The target is the NIF system FeS cluster assembly NifU N-terminal domain-containing protein.

Target sequence: MDDLYREYILDHYKHPRNFGELETRDAEFSDTNPLCGDELSVHLRLDGDRVSDVRFHGQGCAISQATASIISDELKGKTVAEIAGLGRRFVADELGIELSPTRLKCGLLSLKIVQGALLGTDEWPGGTPEADPRPEEVAHLKDEI

Starting binder: MSASDRRFLREAAIVLLFLRARRDRRVRRNDGGYGRRTESLVRKLLDFIMRQARDRGLAEEVERLLQ

Predicted structure:
């Protein structure tokens, strides 16, 4: 399972779904995870209170990029209220693994910027640990899967 | 069939068994909320496995695993 699962993650990293920009959009947000050097942006289109379309663009580690790709289809059709309630568990369920504390913010960056775009917040999603690892403790993890 | 293809089929069988177990729980519990999360992972992994199978010329073999 590890090799096949790794290839599944690499597929989303190398061939991200819903990647790029929306020419017409209702919300957008960009942020970074300075611990890993990840940079991610999101564009959203809304139909009423529901997300009708989404695009991510940016660069970063395989976990951040693959997570953005994996959740992008699942965000379509959700209400703003539903997305506001998503947190660490949603990302873990969609990935099918639990993220370690050192990789947690890599996996949560995509959800963070979606919530930032929709809610105007600059807070990590629910369930995120308050304290960050020191930069030197995680610098080597950005290219690992 | 190559050693790589045999490994792929063994791993695919394990993943498909895992995915069936998750679907069975969803059906028994009749929980729409939980079922949606489980269903999206099942769908994405199955789609990936079938694409890998087609690329290897093993689609029929994997389809038999689904039976």
């Amino acid at each position: 399972m590890d090799d096949l699962y790794r290839e599944y993650i690499l597929d989303h990293y190398k061939h991200p779904r819903n990647f790029g920009e929306l020419e017409t959009r209702d919300a957008e947000f960009s942020d970074t995870n300075p611990l890993c050097g990840d940079e991610l942006s999101v564009h959203l289109r809304l139909d009423g209170d529901r997300v009708s379309d989404v695009r991510f663009h940016g660069q970063g580690c395989a976990i951040s990029q693959a997570t953005a790709s994996i959740i992008s289809d699942e965000l379509k059709g959700k209400t703003v209220a539903e997305i506001a309630g998503l947190g660490r568990r949603f990302v873990a369920d969609e990935l099918g693994i639990e993220l370690s504390p050192t990789r947690l913010k890599c996996g949560l960056l995509s959800l963070k910027i979606v919530q930032g775009a929709l809610l105007g917040t600059d807070e990590w999603p629910g369930g995120t640990p308050e304290a960050d690892p020191r930069p030197e403790e995680v610098a080597h993890l950005k290219d690992e899967i | 069939m190559s050693a790589s293809d045999r490994r792929f089929l063994r791993e695919a069988a394990i993943v498909l068994l895992f995915l069936r177990a998750r679907r069975d729980r969803r059906v028994r519990r009749n929980d729409g909320g939980y079922g949606r999360r489980t269903e999206s992972l099942v769908r994405k992994l199955l789609d990936f496995i079938m694409r890998q199978a087609r690329d290897r010329g093993l689609a029929e073999e994997v389809e038999r695993l689904l039976q």

All structures and binding effects here are computed, not measured, and may be mistaken.

## Round 1

Does Arg37Val+Thr38Ser in the binder improve predicted binding, or is it a liability? It's a liability, and the starting binder remains the working design.

Both positions lie in a loop. Arg37 forms a salt bridge with target Asp93, which valine cannot do, while Thr38 has no lasting contact. The variant cannot be placed reliably on the target, and neither substitution can be blamed individually.

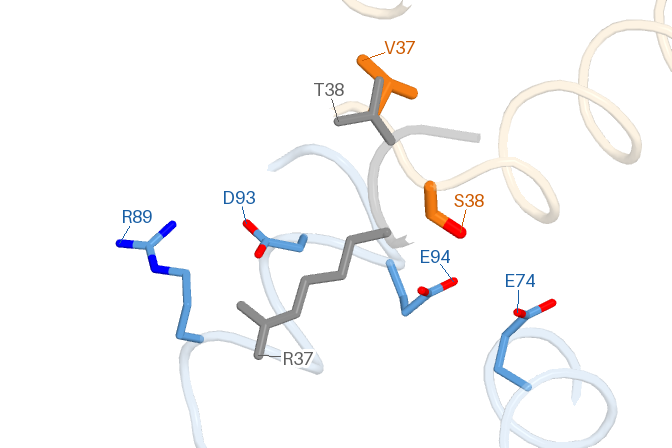
Arg37Val+Thr38Ser laid onto the earlier pose near target Arg89, Asp93 and Glu94, with old side chains gray, new ones orange and target residues blue. Only one of the repeated predictions is pictured each time, with dashes for its possible hydrogen bonds; only those that persist from model to model count as bonds in the text.

## Round 2

Could you tell me whether Thr38Ser+Lys44His improves affinity? No, predicted affinity drops.

Binder Lys44, in helix 2, lies against target Tyr8 and Ile70 and pairs its charge with Glu74 and Glu94. The variant has no dependable placement. Histidine, shorter and mostly uncharged, is the likelier cause, though it is not tested alone.

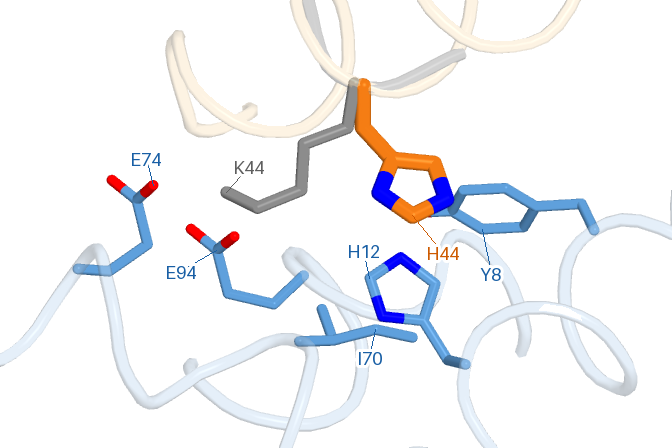
Lys44His laid onto the earlier pose beside target Tyr8, Ile70, Glu74 and Glu94.

## Round 3

Does Thr38Ser+Glu39Asp reduce binding? No, it greatly increases predicted binding, and this becomes the working design.

Neither loop residue holds a contact before or after. Elsewhere, binder Arg22 gains a hydrogen bond to the backbone of target Asp93, binder Leu41 meets target Leu95, and binder Arg37 lets go of Asp93. The smaller side chains may let the loop settle differently, but the contacts do not reveal which substitution matters.

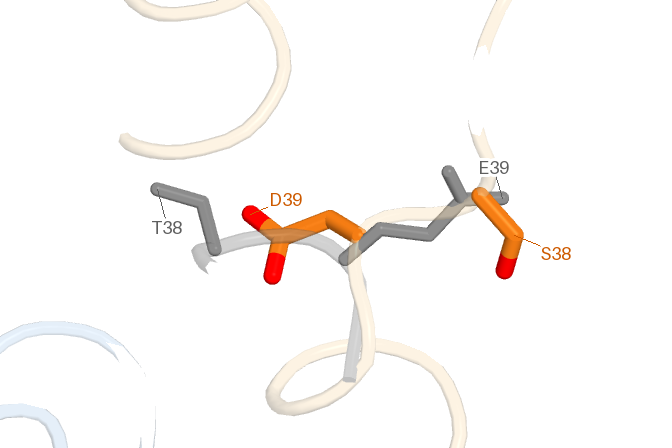
Thr38Ser+Glu39Asp, with the old binder laid onto the new pose and no target residue close enough to draw.

## Round 4

Is Arg37Ala+Ser40Thr a help or a liability? It's predicted to be a severe liability.

Binder Arg37 no longer has a stable partner, but Ser40, in helix 2, rests against target Glu74 and hydrogen-bonds to Glu94. The variant's position on the target is uncertain. Suspicion falls on Ser40Thr because it alters a contact residue, although this pair cannot settle the matter.

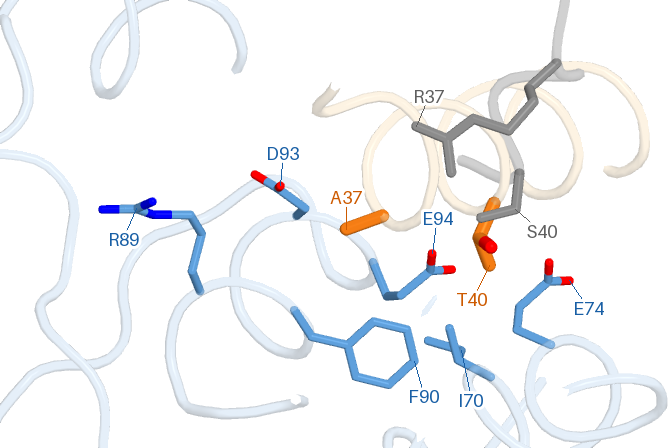
Arg37Ala+Ser40Thr laid onto the earlier pose near target Glu74, Asp93 and Glu94.

## Round 5

Would Arg29Lys+Phe48Ser raise affinity? No, modelled affinity falls.

Binder position 29, in helix 1, makes no consistent contact with either side chain. Phe48, in helix 2, spreads its ring across target Leu4, Glu7, Tyr8 and Asp11. The variant binds in a different modelled pose, with Ser48 beside target Gly48 and Asp49. Losing the broad aromatic surface plausibly removes an anchor for the original site.

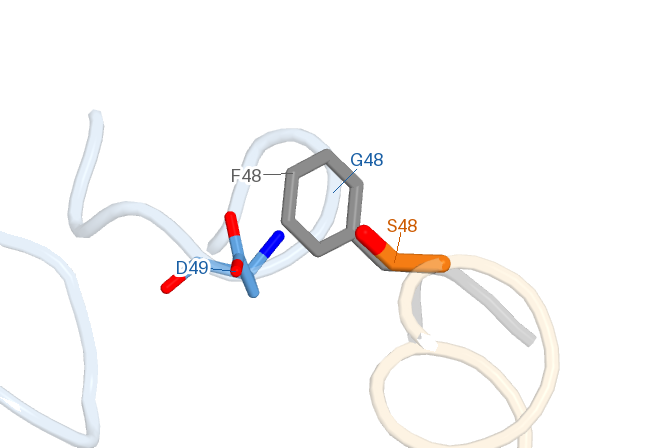
Phe48Ser near target Gly48 and Asp49, with the old binder laid onto the new pose.

## Round 6

Does Ser40Thr alone reduce binding? Yes, it sharply reduces predicted binding.

Threonine keeps the hydroxyl that binder Ser40 offers target Glu94, yet no reliable complex emerges. Its extra methyl group may crowd the fit against target Glu74 or suit the helix less well. This substitution is enough to account for round 4.

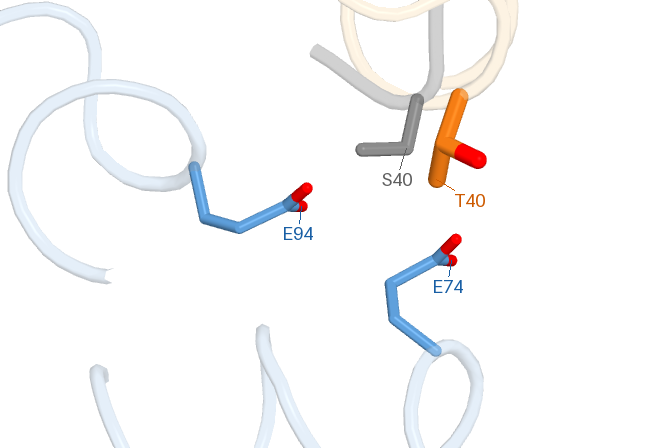
Ser40Thr laid onto the earlier pose beside target Glu74 and Glu94.

## Round 7

Does Lys44Arg improve binding, or work against it? It works strongly against predicted binding.

In the working design, binder Lys44 touches target Tyr8 and Ile70 and forms a salt bridge with Glu74. Arginine preserves the charge, but the variant cannot be placed with confidence. The site seems to require lysine's slender shape as well, and may not accommodate a wide, flat guanidinium group.

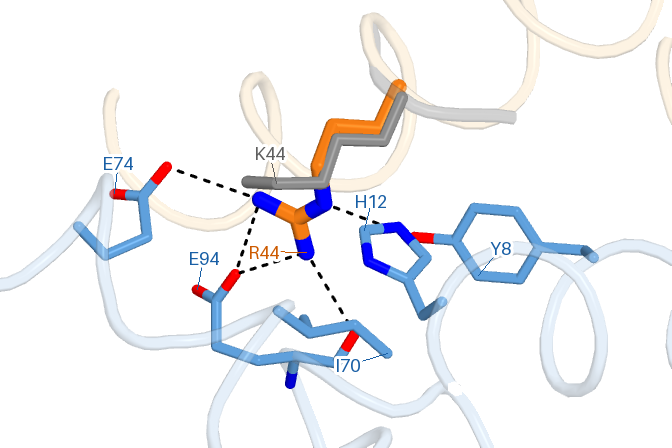
Lys44Arg beside target Tyr8, Ile70, Glu74 and Glu94.

## Round 8

Can you tell me whether Phe8Ala+Lys44Met improves affinity? No, computed affinity drops steeply.

Alanine removes the ring that binder Phe8, in helix 1, sets against target Leu4. Methionine resembles Lys44 in shape but cannot form its salt bridge with target Glu74. The variant has no trustworthy pose, and either loss could be responsible.

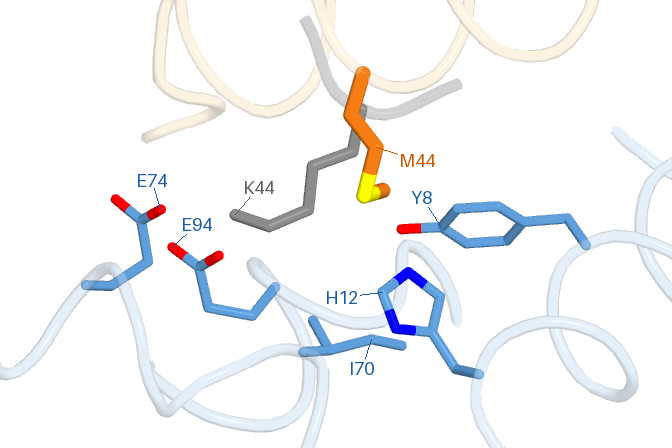
Lys44Met laid onto the earlier pose beside target Tyr8, Ile70, Glu74 and Glu94.

## Round 9

Does Arg26Glu+Ser40Asn weaken binding? Yes, the predicted loss is large.

Binder Arg26, in helix 1, forms a salt bridge with target Asp93, and glutamate there finds no partner. Asn40 hydrogen-bonds to target Glu74 and Glu94, while binder Lys44 trades side-chain contact with target Ile70 for a hydrogen bond to its backbone. Reversing the charge near Asp93 is a plausible cause, but the extra hydrogen bonds do not prove Asn40 harmless.

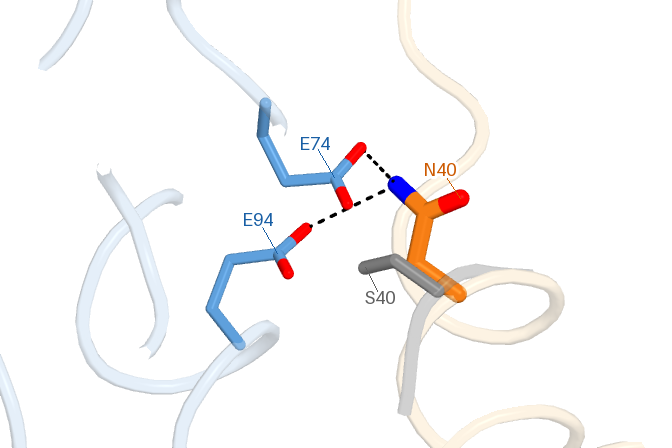
Ser40Asn beside target Glu74 and Glu94.

## Round 10

Is Val15Leu an improvement or a liability? It improves predicted binding and joins the working design.

Binder Val15, in helix 1, touches target Leu4, and the longer leucine reaches Tyr5 as well. The pose shifts: binder Glu11 gains a hydrogen bond to the Leu4 backbone, while binder Lys44 and Ile49 lose contact with target Ile70 and Leu4, respectively. Fuller coverage of this hydrophobic patch probably outweighs those losses.

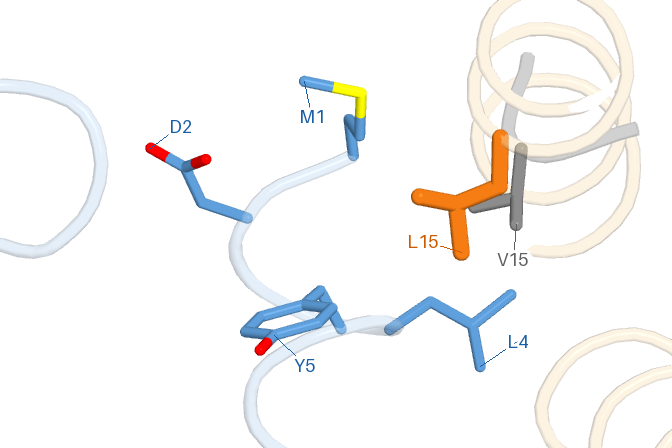
Val15Leu beside target Leu4 and Tyr5.

## Round 11

Would Glu11Trp+Ser40Lys improve affinity? No, expected affinity falls a long way.

Binder Glu11, in helix 1, touches target Leu4 and hydrogen-bonds to its backbone, despite the like charge of target Asp3 nearby. Tryptophan removes that repulsion, and Lys40 might seem to suit target Glu74 and Glu94, yet the complex cannot be modelled reliably. Both replacements are much larger, so crowding at either site is possible.

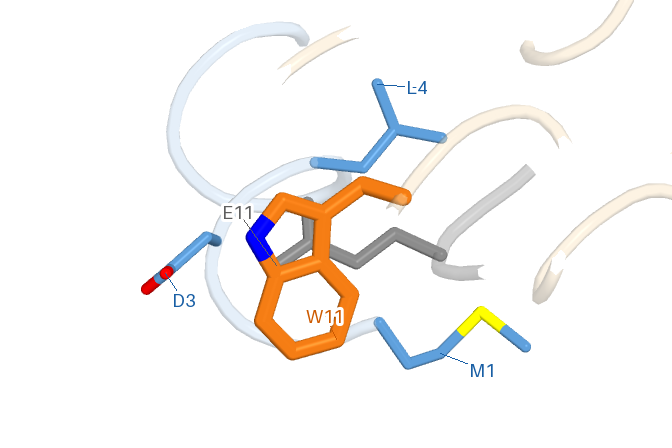
Glu11Trp beside target Met1, Asp3 and Leu4.

## Round 12

Does Gly33Ala reduce binding? No, predicted binding holds, and the working design keeps its glycine.

This binder loop position makes no sustained contact with either residue. The added methyl group apparently neither reaches the target nor disturbs the loop enough to matter.

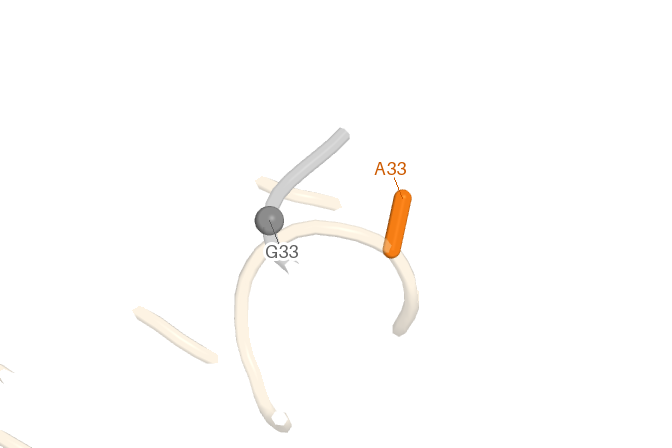
Gly33Ala, with no target residue close enough to draw.

## Round 13

Does Glu11Ala+Leu41Ile help binding, or is it a liability? It's a major liability in the prediction.

Binder Ala11 only grazes target Asp2 and Leu4, without glutamate's backbone hydrogen bond. In helix 2, Leu41 touches target Leu95 and Gly96, whereas Ile41 touches Tyr8 and Leu95. Binder Arg22 gains a salt bridge with target Asp93, evidently without compensating. Thinner contact with Leu4 or isoleucine's branching near the backbone could explain the loss.

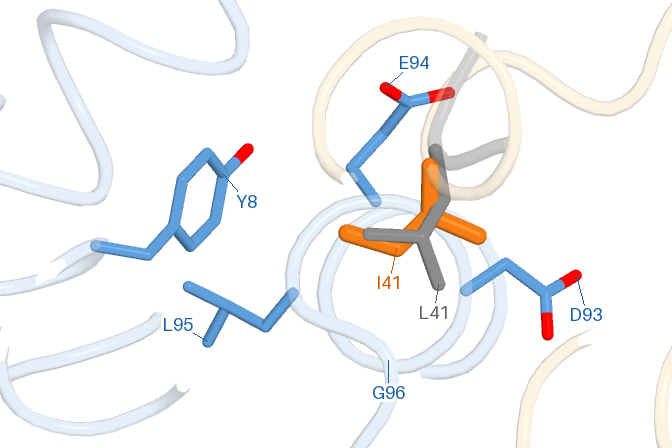
Leu41Ile among target Tyr8, Leu95 and Gly96.

## Round 14

Could you tell me whether Glu11Asp+Leu45Val improves affinity? Yes, predicted affinity improves, and both substitutions enter the working design.

Binder Asp11 keeps the contact with target Leu4 and stays near Asp3, but gives up the backbone hydrogen bond. In helix 2, Val45 touches target Tyr5 and Tyr8, where leucine touched only Tyr8. Binder Leu41 loses its hold on target Leu95. Shorter side chains may permit a closer fit against the target's first helix, though neither can be credited alone.

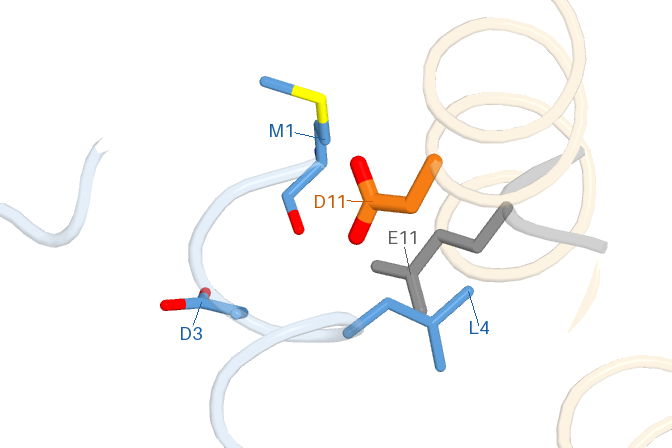
Glu11Asp beside target Met1, Asp3 and Leu4.

## Round 15

Does Arg22Asn reduce binding? Yes, modelled binding is much weaker.

From helix 1, binder Arg22 hydrogen-bonds to the backbones of target Asp93 and Glu137. Asparagine keeps neither contact, and binder Arg26 also loses its salt bridge with Asp93. Arginine's reach and multiple hydrogen-bond donors appear to secure this side of the interface.

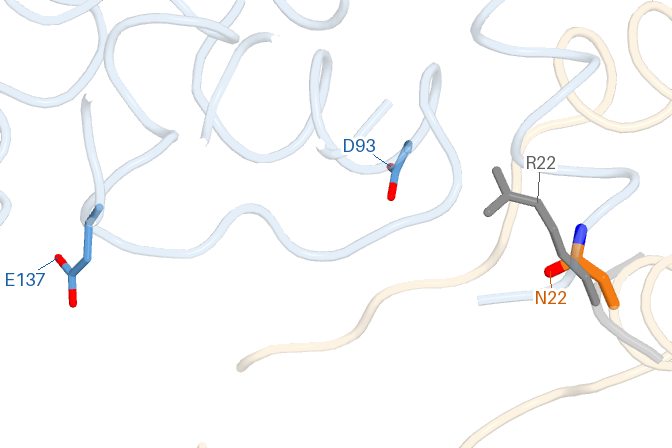
Arg22Asn near target Asp93 and Glu137.

## Round 16

Is Arg22Tyr+Arg26Glu beneficial, or a liability? It's predicted to be a heavy liability.

Binder Tyr22 hydrogen-bonds to target Asp93 but does not link it to Glu137, and Glu26 forfeits the salt bridge with Asp93. Binder Arg37 takes up that pairing, while Val45 loses target Tyr5. The result agrees with rounds 9 and 15 in suggesting that this acidic region prefers arginines, without apportioning the loss.

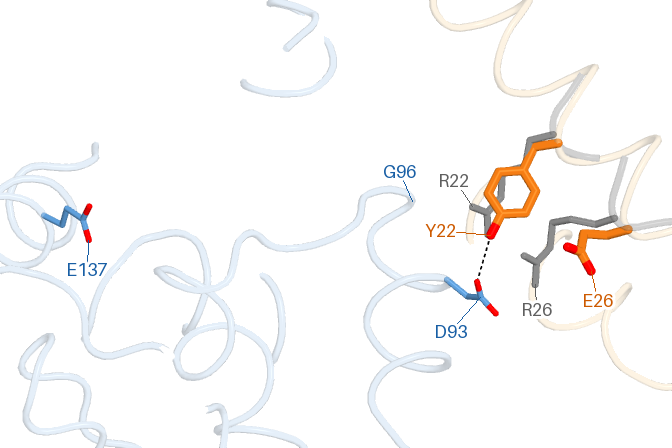
Arg22Tyr+Arg26Glu near target Asp93, Gly96 and Glu137.

## Round 17

Would Leu41Phe improve affinity? No, predicted affinity is about steady, and leucine stays.

Binder Leu41 now only brushes target Tyr5 and the stretch from Asp93 to Gly96. Phenylalanine makes firmer contact with Tyr5, Glu94, Leu95 and Gly96, but binder Val45 loses its own contact with Tyr5. The gain and loss may cancel.

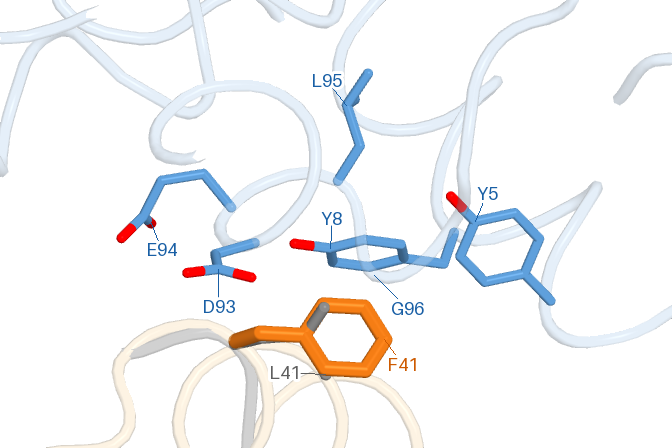
Leu41Phe among target Tyr5, Glu94, Leu95 and Gly96.

## Round 18

Does Asp11Tyr in the binder reduce binding? Yes, it reduces predicted binding greatly.

Tyrosine removes the like charge near target Asp3 and lies against that residue, but abandons Leu4. Keeping contact with Leu4 seems to matter more than relieving the repulsion, which also fits the alanine and tryptophan variants.

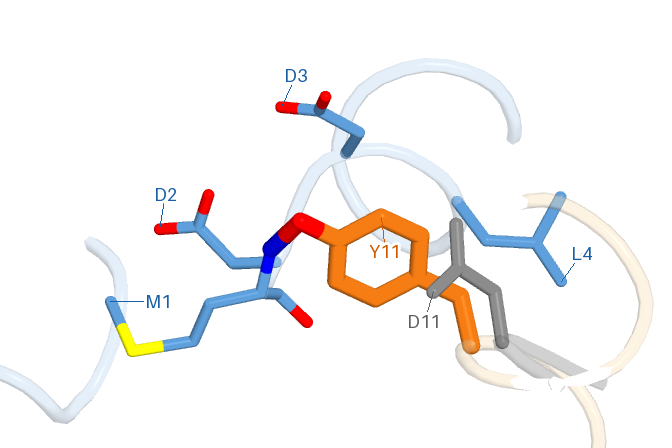
Asp11Tyr beside target Asp3 and Leu4.

## What the predictions favor

The best design comes from round 14. It carries Glu11Asp+Val15Leu+Thr38Ser+Glu39Asp+Leu45Val and is predicted to bind far better than the starting binder, with a confidently modelled interface.

Final binder: MSASDRRFLRDAAILLLFLRARRDRRVRRNDGGYGRRSDSLVRKVLDFIMRQARDRGLAEEVERLLQ

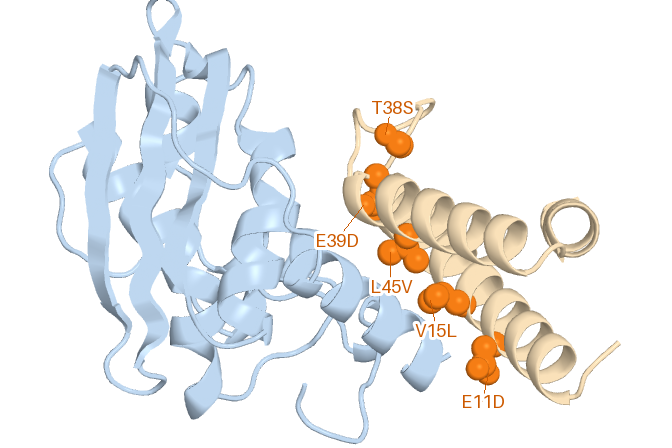
The whole final complex, with the target pale blue, the binder pale orange and side chains that differ from the start as orange spheres.

The predictions favor hydrophobic coverage of target Leu4, Tyr5 and Tyr8, supplied by binder Phe8, Leu15, Val45 and Phe48. Binder position 11 does best with a modest side chain that still touches Leu4, even an acidic one.

Around target Glu74 and Glu94, they favor a small serine at binder position 40 and specifically lysine at 44, with Arg43 adding a salt bridge. Toward target Asp93 and Glu137, they favor the long, positive side chains of binder Arg22 and Arg26. Binder Phe18, Arg25 and Arg51 also contact the target but are untested. The Ser38 and Asp39 pair appears to help indirectly, while position 41 accepts leucine or phenylalanine.

The predictions argue against aromatic bulk at binder position 11, shortening Arg22, reversing the charge at 26, enlarging Ser40, replacing Lys44 and removing the ring at 48, although the evidence at 26 and 48 comes only from paired substitutions. Even Ser40Thr and Lys44Arg carry large predicted costs, so this target seems to demand the right shape as well as the right charge.